# Shaping a nanobody interface against ribonuclease VapC

The target is ribonuclease VapC from Alphaproteobacteria: MSDPLLLDTCAVIWIANDEAISKESREAIAAALTADDPVYVSPISAWEVGLLAARRRISLRMSPEKWFDRLLGAPGLRLAEMSPNVLIASSFLPGETPADPADRIILATARELDLRIVTRDRRLLAYADSGYCRALAC

The starting binder is a nanobody (VHH) of 116 residues: EVQLVESGGGLVQPGRSLTLSCAASGFTDNVNPNGWYRQAPGKQRELVAAILITKPVYADSVKGRFTISRDNAKNSIYLQMNSLRPEDTALYYCAAKDSRTQEYYWGQGTQVTVSS

Structure prediction before any mutation:
Amino acid sequence: MSDPLLLDTCAVIWIANDEAISKESREAIAAALTADDPVYVSPISAWEVGLLAARRRISLRMSPEKWFDRLLGAPGLRLAEMSPNVLIASSFLPGETPADPADRIILATARELDLRIVTRDRRLLAYADSGYCRALAC
Amino acid sequence: EVQLVESGGGLVQPGRSLTLSCAASGFTDNVNPNGWYRQAPGKQRELVAAILITKPVYADSVKGRFTISRDNAKNSIYLQMNSLRPEDTALYYCAAKDSRTQEYYWGQGTQVTVSS
């Protein structure tokens, strides 16, 4: 019993840097992987990781390019499609939406592919509580 | 050519321990072993443990009993299996995924049999 998941950028960084995430999130990720359900990462997260590393807001043990490559080599992780339809949909999200383009793309990706977002961003969680997508606090 | 070689399987009594090893050879920067799977007769292959960059994840059925680890210098991964149960009986495979193509490479597997 599992849902296909979409990790937001913060969740990806927390997992990769061996930082604590909630027990519920660890269990959901493990359940998805063991049930052969995909755990998606958006290409927009590569842009965000690159930007954060360039601005020294995060520290990586390797280049951001190699770091993201290692992430995609993990069993069960998949790169979500960032199609023109998803990108356009990010501008027409229903309800009260975050202004940040990366957050909007994450939301649109989750809605298009019917994924549960793993995030600690309170704005994404509030959007999900409004009923427009599904989320899990990490 | 990438090769994955599992070892360490065998026949053991319930409650005992085994350590599985997987050595990777054949050069490619995009292929690193990072997961253990198992397949029991008549069942589909299932993920047992994986490393998400640095973070191990485990199937519920083995959590607390099995530990995955990696030695990057030897390009090897290991599975420490404690408190083995008859239901752990399976052919155990290590896996590596090509990060560019998303294709999986598999070893031939090592048999673990847990029986009285």
């Amino acid at each position: 019993m599992s849902d296909p998941l979409l990790l937001d950028t913060c969740a990806v960084i927390w997992i990769a840097n061996d930082e604590a995430i909630s027990k519920e999130s660890r269990e959901a990720i493990a359940a998805a992987l063991t049930a052969d359900d995909p755990v998606y990462v958006s290409p927009i997260s590569a842009w965000e990781v690159g930007l954060l590393a360039a601005r020294r807001r995060i520290s990586l043990r390797m280049s951001p390019e190699k770091w993201f490559d290692r992430l995609l080599g993990a069993p069960g992780l998949r790169l979500a499609e960032m199609s023109p339809n998803v990108l356009i949909a990010s501008s027409f999200l229903p309800g009260e939406t975050p202004a940040d383009p990366a957050d909007r793309i994450i939301l649109a990706t989750a809605r298009e592919l019917d994924l549960r977002i793993v995030t600690r961003d309170r704005r994404l969680l509030a959007y999900a509580d409004s009923g427009y997508c599904r989320a899990l606090a990490c | 050519e990438v090769q994955l070689v599992e070892s360490g399987g065998g026949l053991v009594q319930p409650g005992r321990s085994l350590t599985l090893s997987c050595a990777a050879s054949g050069f490619t920067d995009n292929v690193n072993p990072n997961g253990w799977y198992r397949q029991a007769p008549g069942k589909q292959r299932e993920l047992v443990a994986a490393i998400l960059i640095t973070k191990p994840v485990y199937a519920d059925s083995v959590k607390g009993r099995f530990t995955i680890s990696r030695d990057n210098a030897k390009n090897s991964i290991y599975l420490q299996m404690n408190s083995l149960r008859p239901e752990d009986t399976a052919l155990y495979y290590c896996a590596a995924k090509d990060s560019r193509t998303q294709e999986y490479y598999w070893g031939q597997g090592t048999q673990v049999t847990v029986s009285s």

The site on VapC has two parts. One includes Ile15, Ala16, the acidic loop residues Asp18 and Glu19, and a helix bearing Leu33 and Thr34. The other runs from a helix containing Trp67 to Gly73, through a loop at Ala74 to Gly76, into a strand at Leu77. The nanobody meets this surface with its three complementarity-determining regions (CDRs) and some framework.

Residues are numbered sequentially along each chain, without an antibody scheme. All structures and changes in binding are computed, and none is measured. Each step modifies the best design so far.

## 1. Positions 59 and 99

With tyrosine in place of Ala59 and glutamine in place of Ser99, predicted binding is reduced. Originally, Ala59 in CDR2 rests against the target's Thr34, while Ser99 in CDR3 hydrogen-bonds to the target's Asp69 and lies against it and Leu72. Both replacements are larger and may crowd the interface, but the variant cannot be placed reliably, and neither mutation can be singled out.

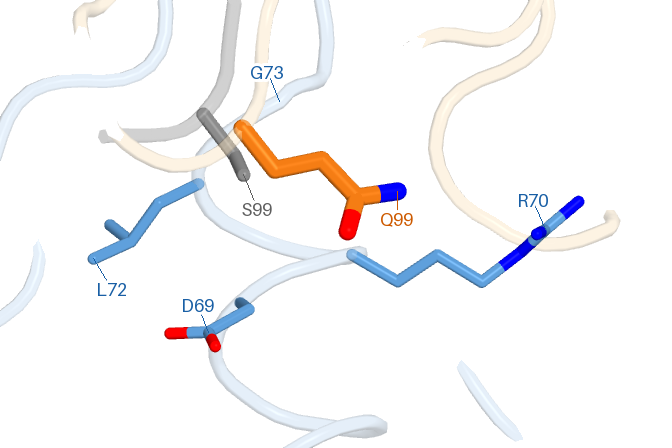
Glutamine (orange) in place of Ser99 (gray), with target residues Asp69, Arg70, Leu72 and Gly73 (blue). In every panel, a dashed line is a polar contact in that particular model; the text goes by what most predictions agree on, which may be fewer bonds.

## 2. Positions 54 and 99

Glycine in place of Thr54, together with arginine in place of Ser99, is strongly disfavored by the calculation. Thr54 in CDR2 normally hydrogen-bonds to the backbone of the target's Ala16. Glycine may loosen that loop, and arginine, although opposite in charge to the target's Asp69, may be too long for serine's place. Without a dependable model of the complex, both explanations remain conjecture.

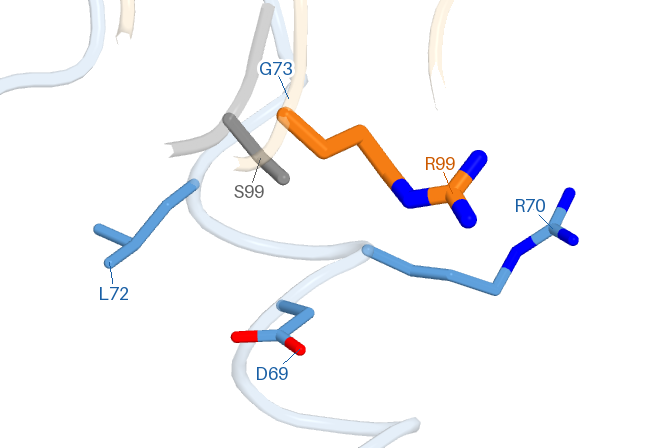
Arginine in place of Ser99, beside the target's Asp69, Arg70, Leu72 and Gly73.

## 3. Position 104

Serine in place of Tyr104 is predicted to be harmful. This CDR3 tyrosine lies against the target's Pro75 and hydrogen-bonds to the Gly76 backbone, whereas serine, presumably too short, makes no lasting contact. Elsewhere, the binder's Gln102 loses its bond to the target's Leu72 backbone, and the binder's Lys55 leaves the target's Ile15.

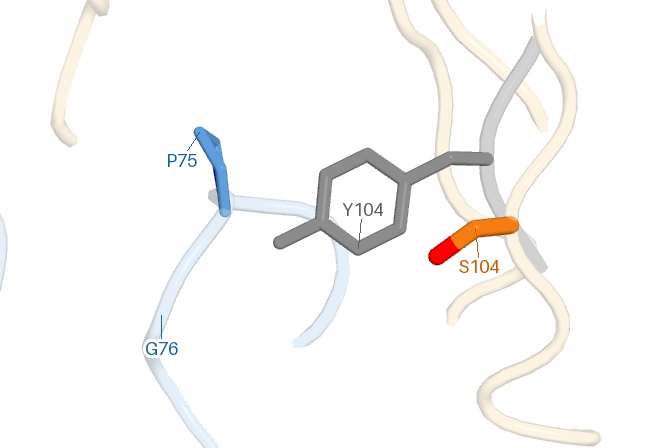
Serine in place of Tyr104, with the target's Pro75 and Gly76.

## 4. Positions 34 and 52

The calculation disfavors glycine in place of both Asn34 and Leu52. Asn34 in CDR1 bonds to the target's Gly73 backbone and touches Pro75, while Leu52 in CDR2 covers the target's hydrophobic Ile15, Leu33 and Leu77. Removing both side chains probably sacrifices packing and loop rigidity, though the resulting orientation is uncertain. The starting sequence remains the best design so far.

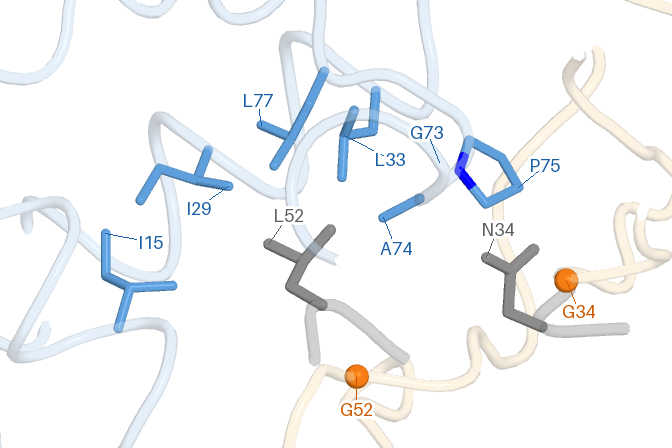
Glycine in place of Asn34 and Leu52, with target residues including Ile15, Leu33, Gly73, Pro75 and Leu77.

## 5. Position 52

Isoleucine in place of Leu52 improves predicted binding. The new side chain keeps the target's Ile15 and Leu77 as partners but exchanges Leu33 for Ala74. Isoleucine has leucine's volume and branches closer to the backbone, so the gain probably reflects a better fit to this nonpolar patch. The mutation is carried forward.

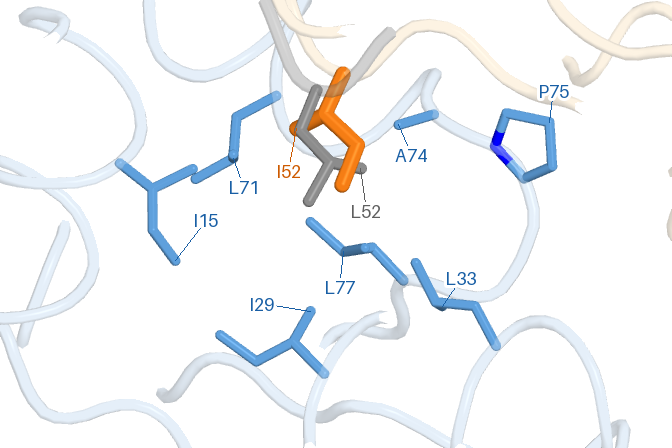
Isoleucine in place of Leu52, among target residues including Ile15, Leu33, Ala74 and Leu77.

## 6. Position 58

Phenylalanine in place of Tyr58 leaves predicted binding essentially unchanged. Either ring at this CDR2 position only grazes the target's Ala30 and Thr34, suggesting that the hydroxyl contributes little. The binder's Ser99 loses contact with the target's Leu72 at no evident cost. Tyrosine is retained.

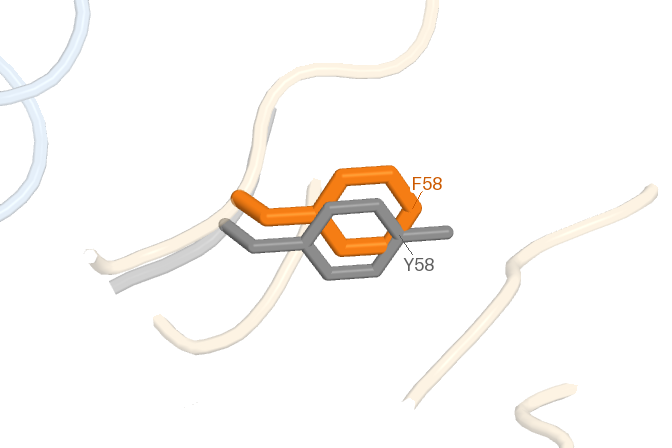
Phenylalanine in place of Tyr58, with no target residue near enough to draw.

## 7. Position 99

Tyrosine in place of Ser99 is disfavored by the calculation. Like serine, it hydrogen-bonds to the target's Asp69 and sits against Asp69 and Leu72, so the contacts do not explain the loss. Accommodating the large ring may carry a cost, and serine stays.

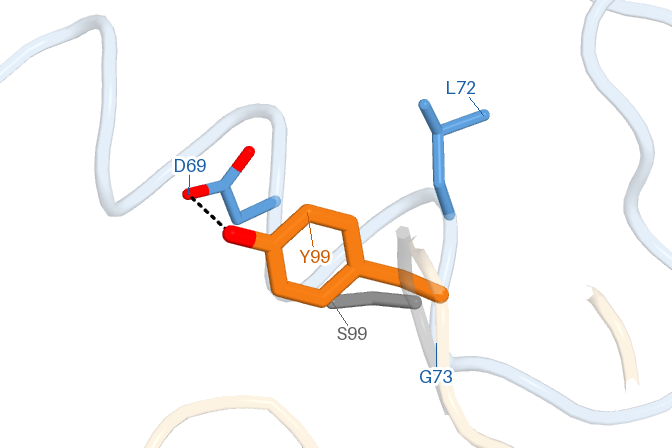
Tyrosine in place of Ser99, near the target's Asp69, Leu72 and Gly73.

## 8. Position 97

With tyrosine in place of Lys97, predicted binding is greatly reduced. This CDR3 lysine touches the target's Gly73 and hydrogen-bonds to the backbone at Leu72, Ala74 and Leu77. An ammonium group suits the carbonyl oxygens exposed where a helix ends, and can serve several at once. Tyrosine's hydroxyl cannot do the same, which may explain why no convincing bound arrangement emerges.

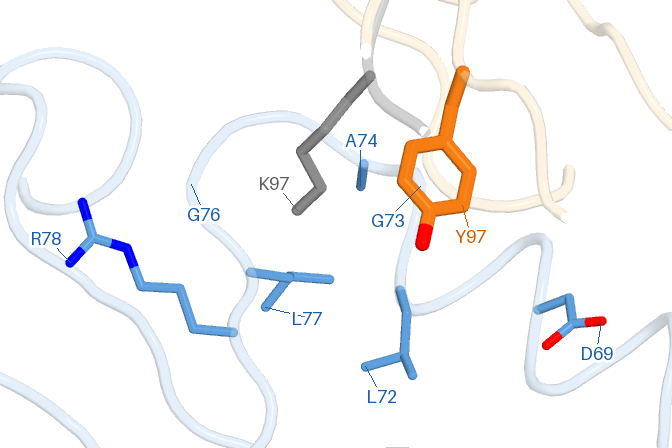
Tyrosine in place of Lys97, with target residues including Leu72, Gly73, Ala74 and Leu77.

## 9. Position 99

Leucine in place of Ser99 is predicted to be very harmful. The complex is too uncertain to inspect, but leucine cannot reproduce serine's hydrogen bond to the target's Asp69. Since tyrosine keeps that bond and costs less, polarity appears to matter here as well as size.

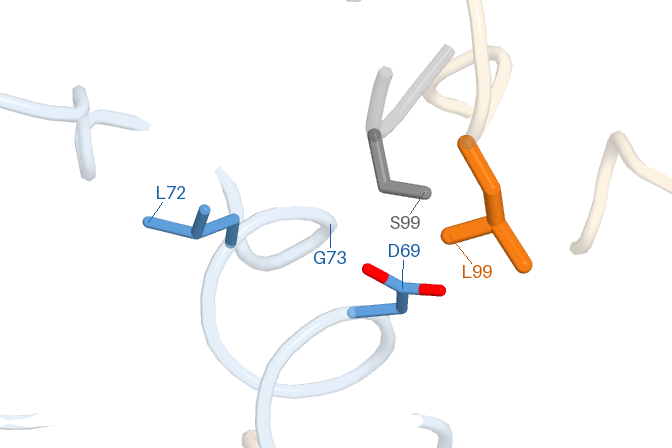
Leucine in place of Ser99, alongside the target's Asp69, Leu72 and Gly73.

## 10. Positions 30 and 55

Histidine in place of Asn30, together with arginine in place of Lys55, is favored by the calculation. In CDR1, Asn30 scarcely reaches the target's Asp69, whereas histidine hydrogen-bonds to it. In CDR2, Lys55 at this stage offers only a salt bridge to the target's Asp18. Arginine preserves the bridge, lies against the target's Ile15, Asp18 and Ile21, and bonds to the Glu19 backbone, as befits its broad guanidinium group.

The binder's Thr54 also gains a backbone-to-backbone hydrogen bond with the target's Ala16. Both mutations are carried forward, their separate contributions unknown.

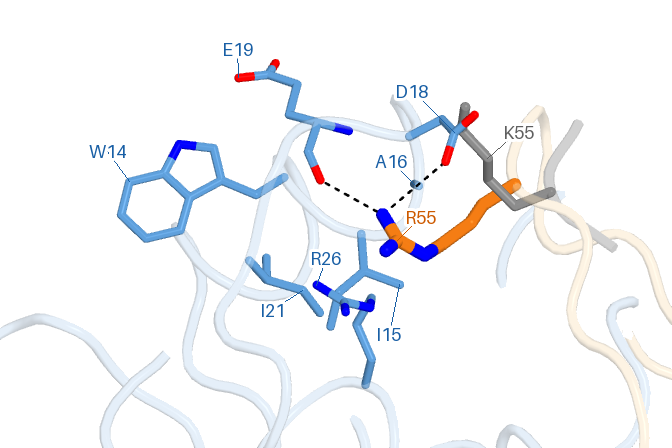
Arginine in place of Lys55, with target residues including Ile15, Asp18, Glu19 and Ile21.

## 11. Positions 97 and 104

Phenylalanine in place of Lys97 and isoleucine in place of Tyr104 sharply reduce predicted binding. Phenylalanine touches the target's Gly73 and Pro75 but makes none of lysine's backbone bonds, and isoleucine finds no stable partner. The binder's Gln102 also loses its bond to the target's Leu72. Nonpolar contact seems a poor substitute for hydrogen bonding along this stretch.

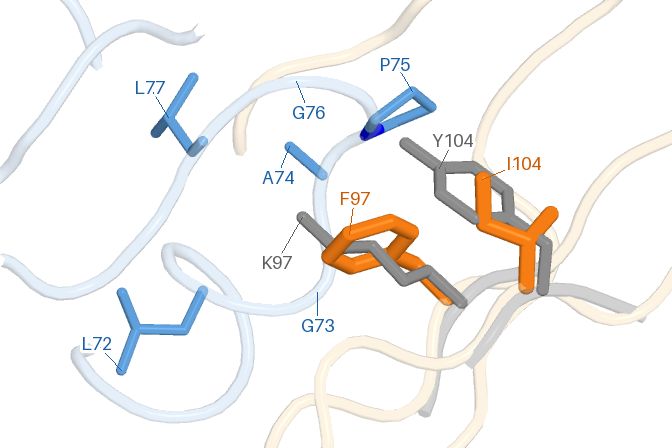
Phenylalanine in place of Lys97 and isoleucine in place of Tyr104, with target residues Leu72 to Leu77.

## 12. Position 97

The calculation strongly disfavors serine in place of Lys97. Serine is polar, but probably too short to bridge the target's backbone at Leu72, Ala74 and Leu77, and the variant has no well-defined placement. With small and large replacements both costly, lysine's reach and charged tip are the likely requirements.

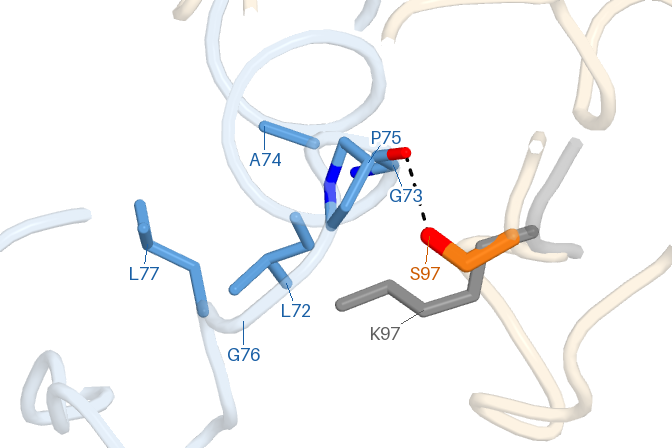
Serine in place of Lys97, beside the target segment from Leu72 to Leu77.

## 13. Positions 53 and 99

Asparagine in place of both Ile53 and Ser99 is predicted to be severely harmful. Ile53 in CDR2 nestles among the target's Ala16, Trp67, Arg70 and Leu71, a largely nonpolar setting where an amide could go unsatisfied. The second mutation may disturb the bond to the target's Asp69. No trustworthy complex is obtained, and the loss cannot be divided between them.

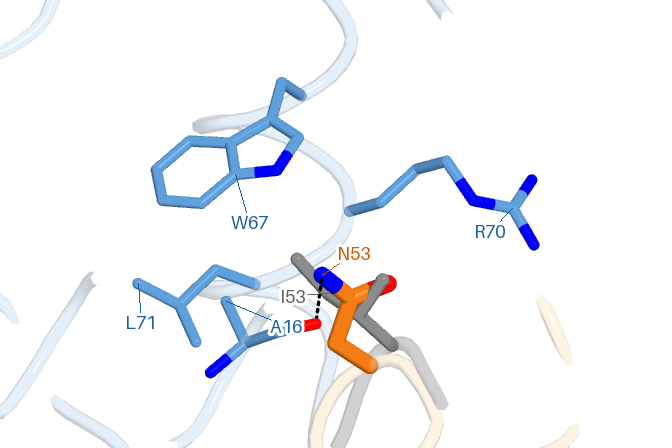
Asparagine in place of Ile53, with the target's Ala16, Trp67, Arg70 and Leu71.

## 14. Position 56

Asparagine in place of Pro56 is predicted to be harmless, though no improvement. The CDR2 proline only brushes the target's Asp18, and asparagine holds no contact, consistent with a peripheral position. The binder's Leu47 and Ile52 regain contacts that had lapsed, with the target's Thr34 and Ile15 respectively, while Arg55 leaves the target's Ile21. Proline is kept.

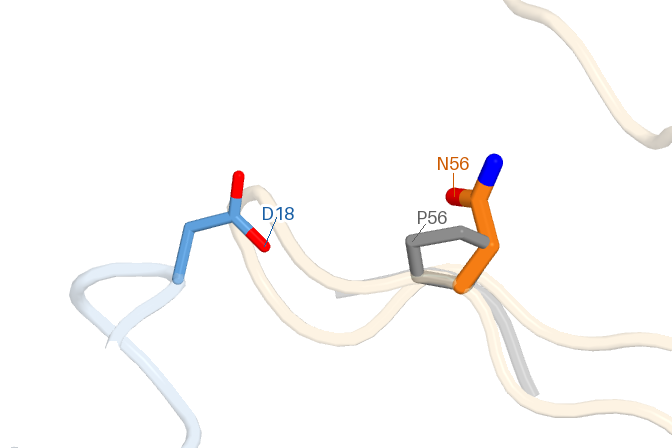
Asparagine in place of Pro56, near the target's Asp18.

## 15. Position 52

Predicted binding is reduced by valine in place of Ile52. In the best design so far, isoleucine meets the target's Ala74 and Leu77, whereas valine, one carbon smaller, meets Ile15 and Ala74. The binder also loses Thr54's backbone-to-backbone bond with the target's Ala16 and Arg55's contact with the target's Ile21. Branching near the backbone is apparently insufficient without isoleucine's length.

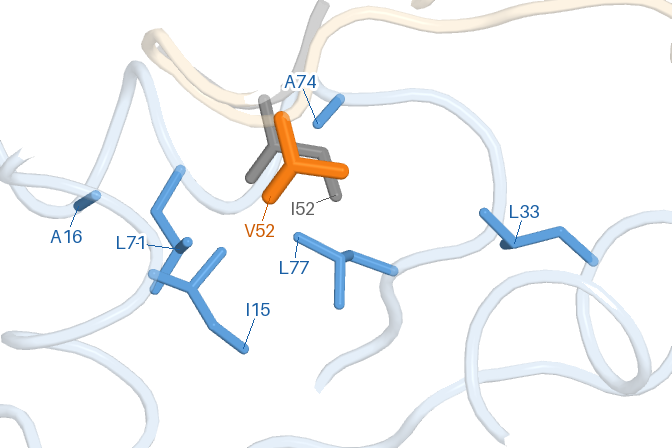
Valine in place of Ile52, among target residues including Ile15, Ala74 and Leu77.

## 16. Positions 30 and 53

Asparagine in place of His30, a reversion, combined with tryptophan in place of Ile53, is heavily disfavored by the calculation. Position 30 gives up its hydrogen bond to the target's Asp69. Tryptophan keeps the target's Ala16, Trp67 and Arg70 but trades Leu71 for Met62.

Despite some new contacts elsewhere, the binder's Thr54 loses its bonds to the target's Ala16, and Arg55 leaves the target's Ile15. The bulky ring may displace CDR2, although the reversion could share responsibility.

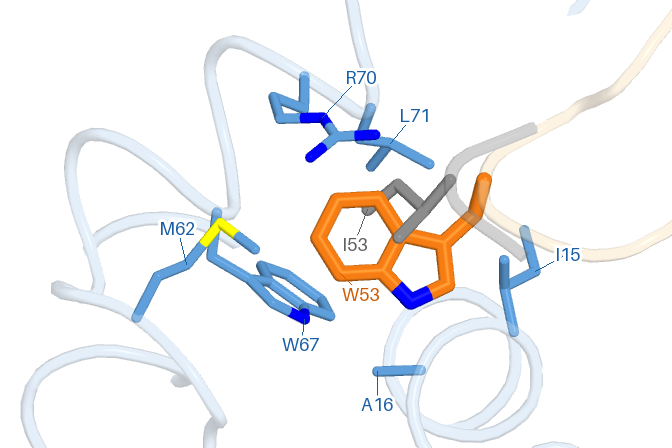
Tryptophan in place of Ile53, with target residues including Ala16, Met62, Trp67, Arg70 and Leu71.

## 17. Position 34

Aspartate in place of Asn34 is predicted to be helpful. It stays against the target's Pro75 and exchanges a hydrogen bond to the Gly73 backbone for a salt bridge with the target's Arg70. The two side chains are similar in shape, so the added negative charge is the likely benefit. The mutation is kept.

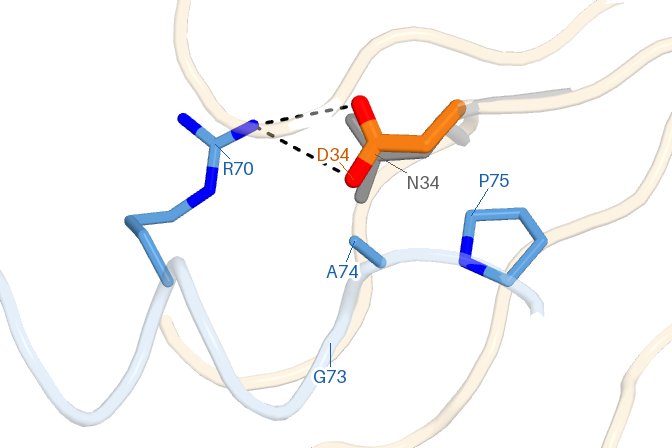
Aspartate in place of Asn34, with the target's Arg70, Gly73, Ala74 and Pro75.

## The resulting design

The best design overall carries His30, Asp34, Ile52 and Arg55. Its predicted binding is greatly improved over the start, and its interface is modelled with confidence.

Its sequence is: EVQLVESGGGLVQPGRSLTLSCAASGFTDHVNPDGWYRQAPGKQRELVAAIIITRPVYADSVKGRFTISRDNAKNSIYLQMNSLRPEDTALYYCAAKDSRTQEYYWGQGTQVTVSS

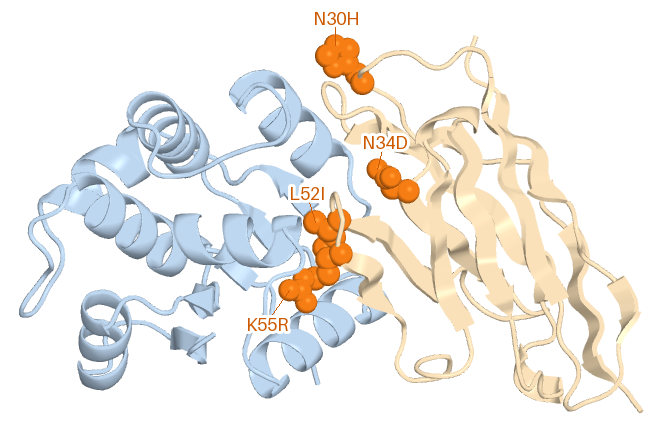
The whole final complex, with the target pale blue, the binder pale orange and side chains that differ from the start as orange spheres.

## What VapC asks of a binder

The predictions favor a closely fitted hydrophobic center in CDR2. Isoleucine is the best residue tried at position 52, where it alone reaches both Ala74 and Leu77 of the target, and Ile53 suits the patch around the target's Trp67 and Leu71. In CDR3, they favor side chains that reach exposed target backbone: above all the long, positive Lys97, supported by the ring and hydroxyl of Tyr104.

Around these, the calculations prefer polar partners for the target's charges. The binder's Asp34 pairs with the target's Arg70, its Arg55 with Asp18, and its His30 and small Ser99 with Asp69, although His30 and Arg55 are supported only as a pair. Positions 56 and 58 each tolerate the one substitution tried.

The changes to avoid, on these predictions, are replacing Lys97, shortening Ile52 or Tyr104, and putting a bulky or nonpolar residue at position 99. Polar or oversized residues at position 53 also look unfavorable, though that evidence comes only from paired mutations.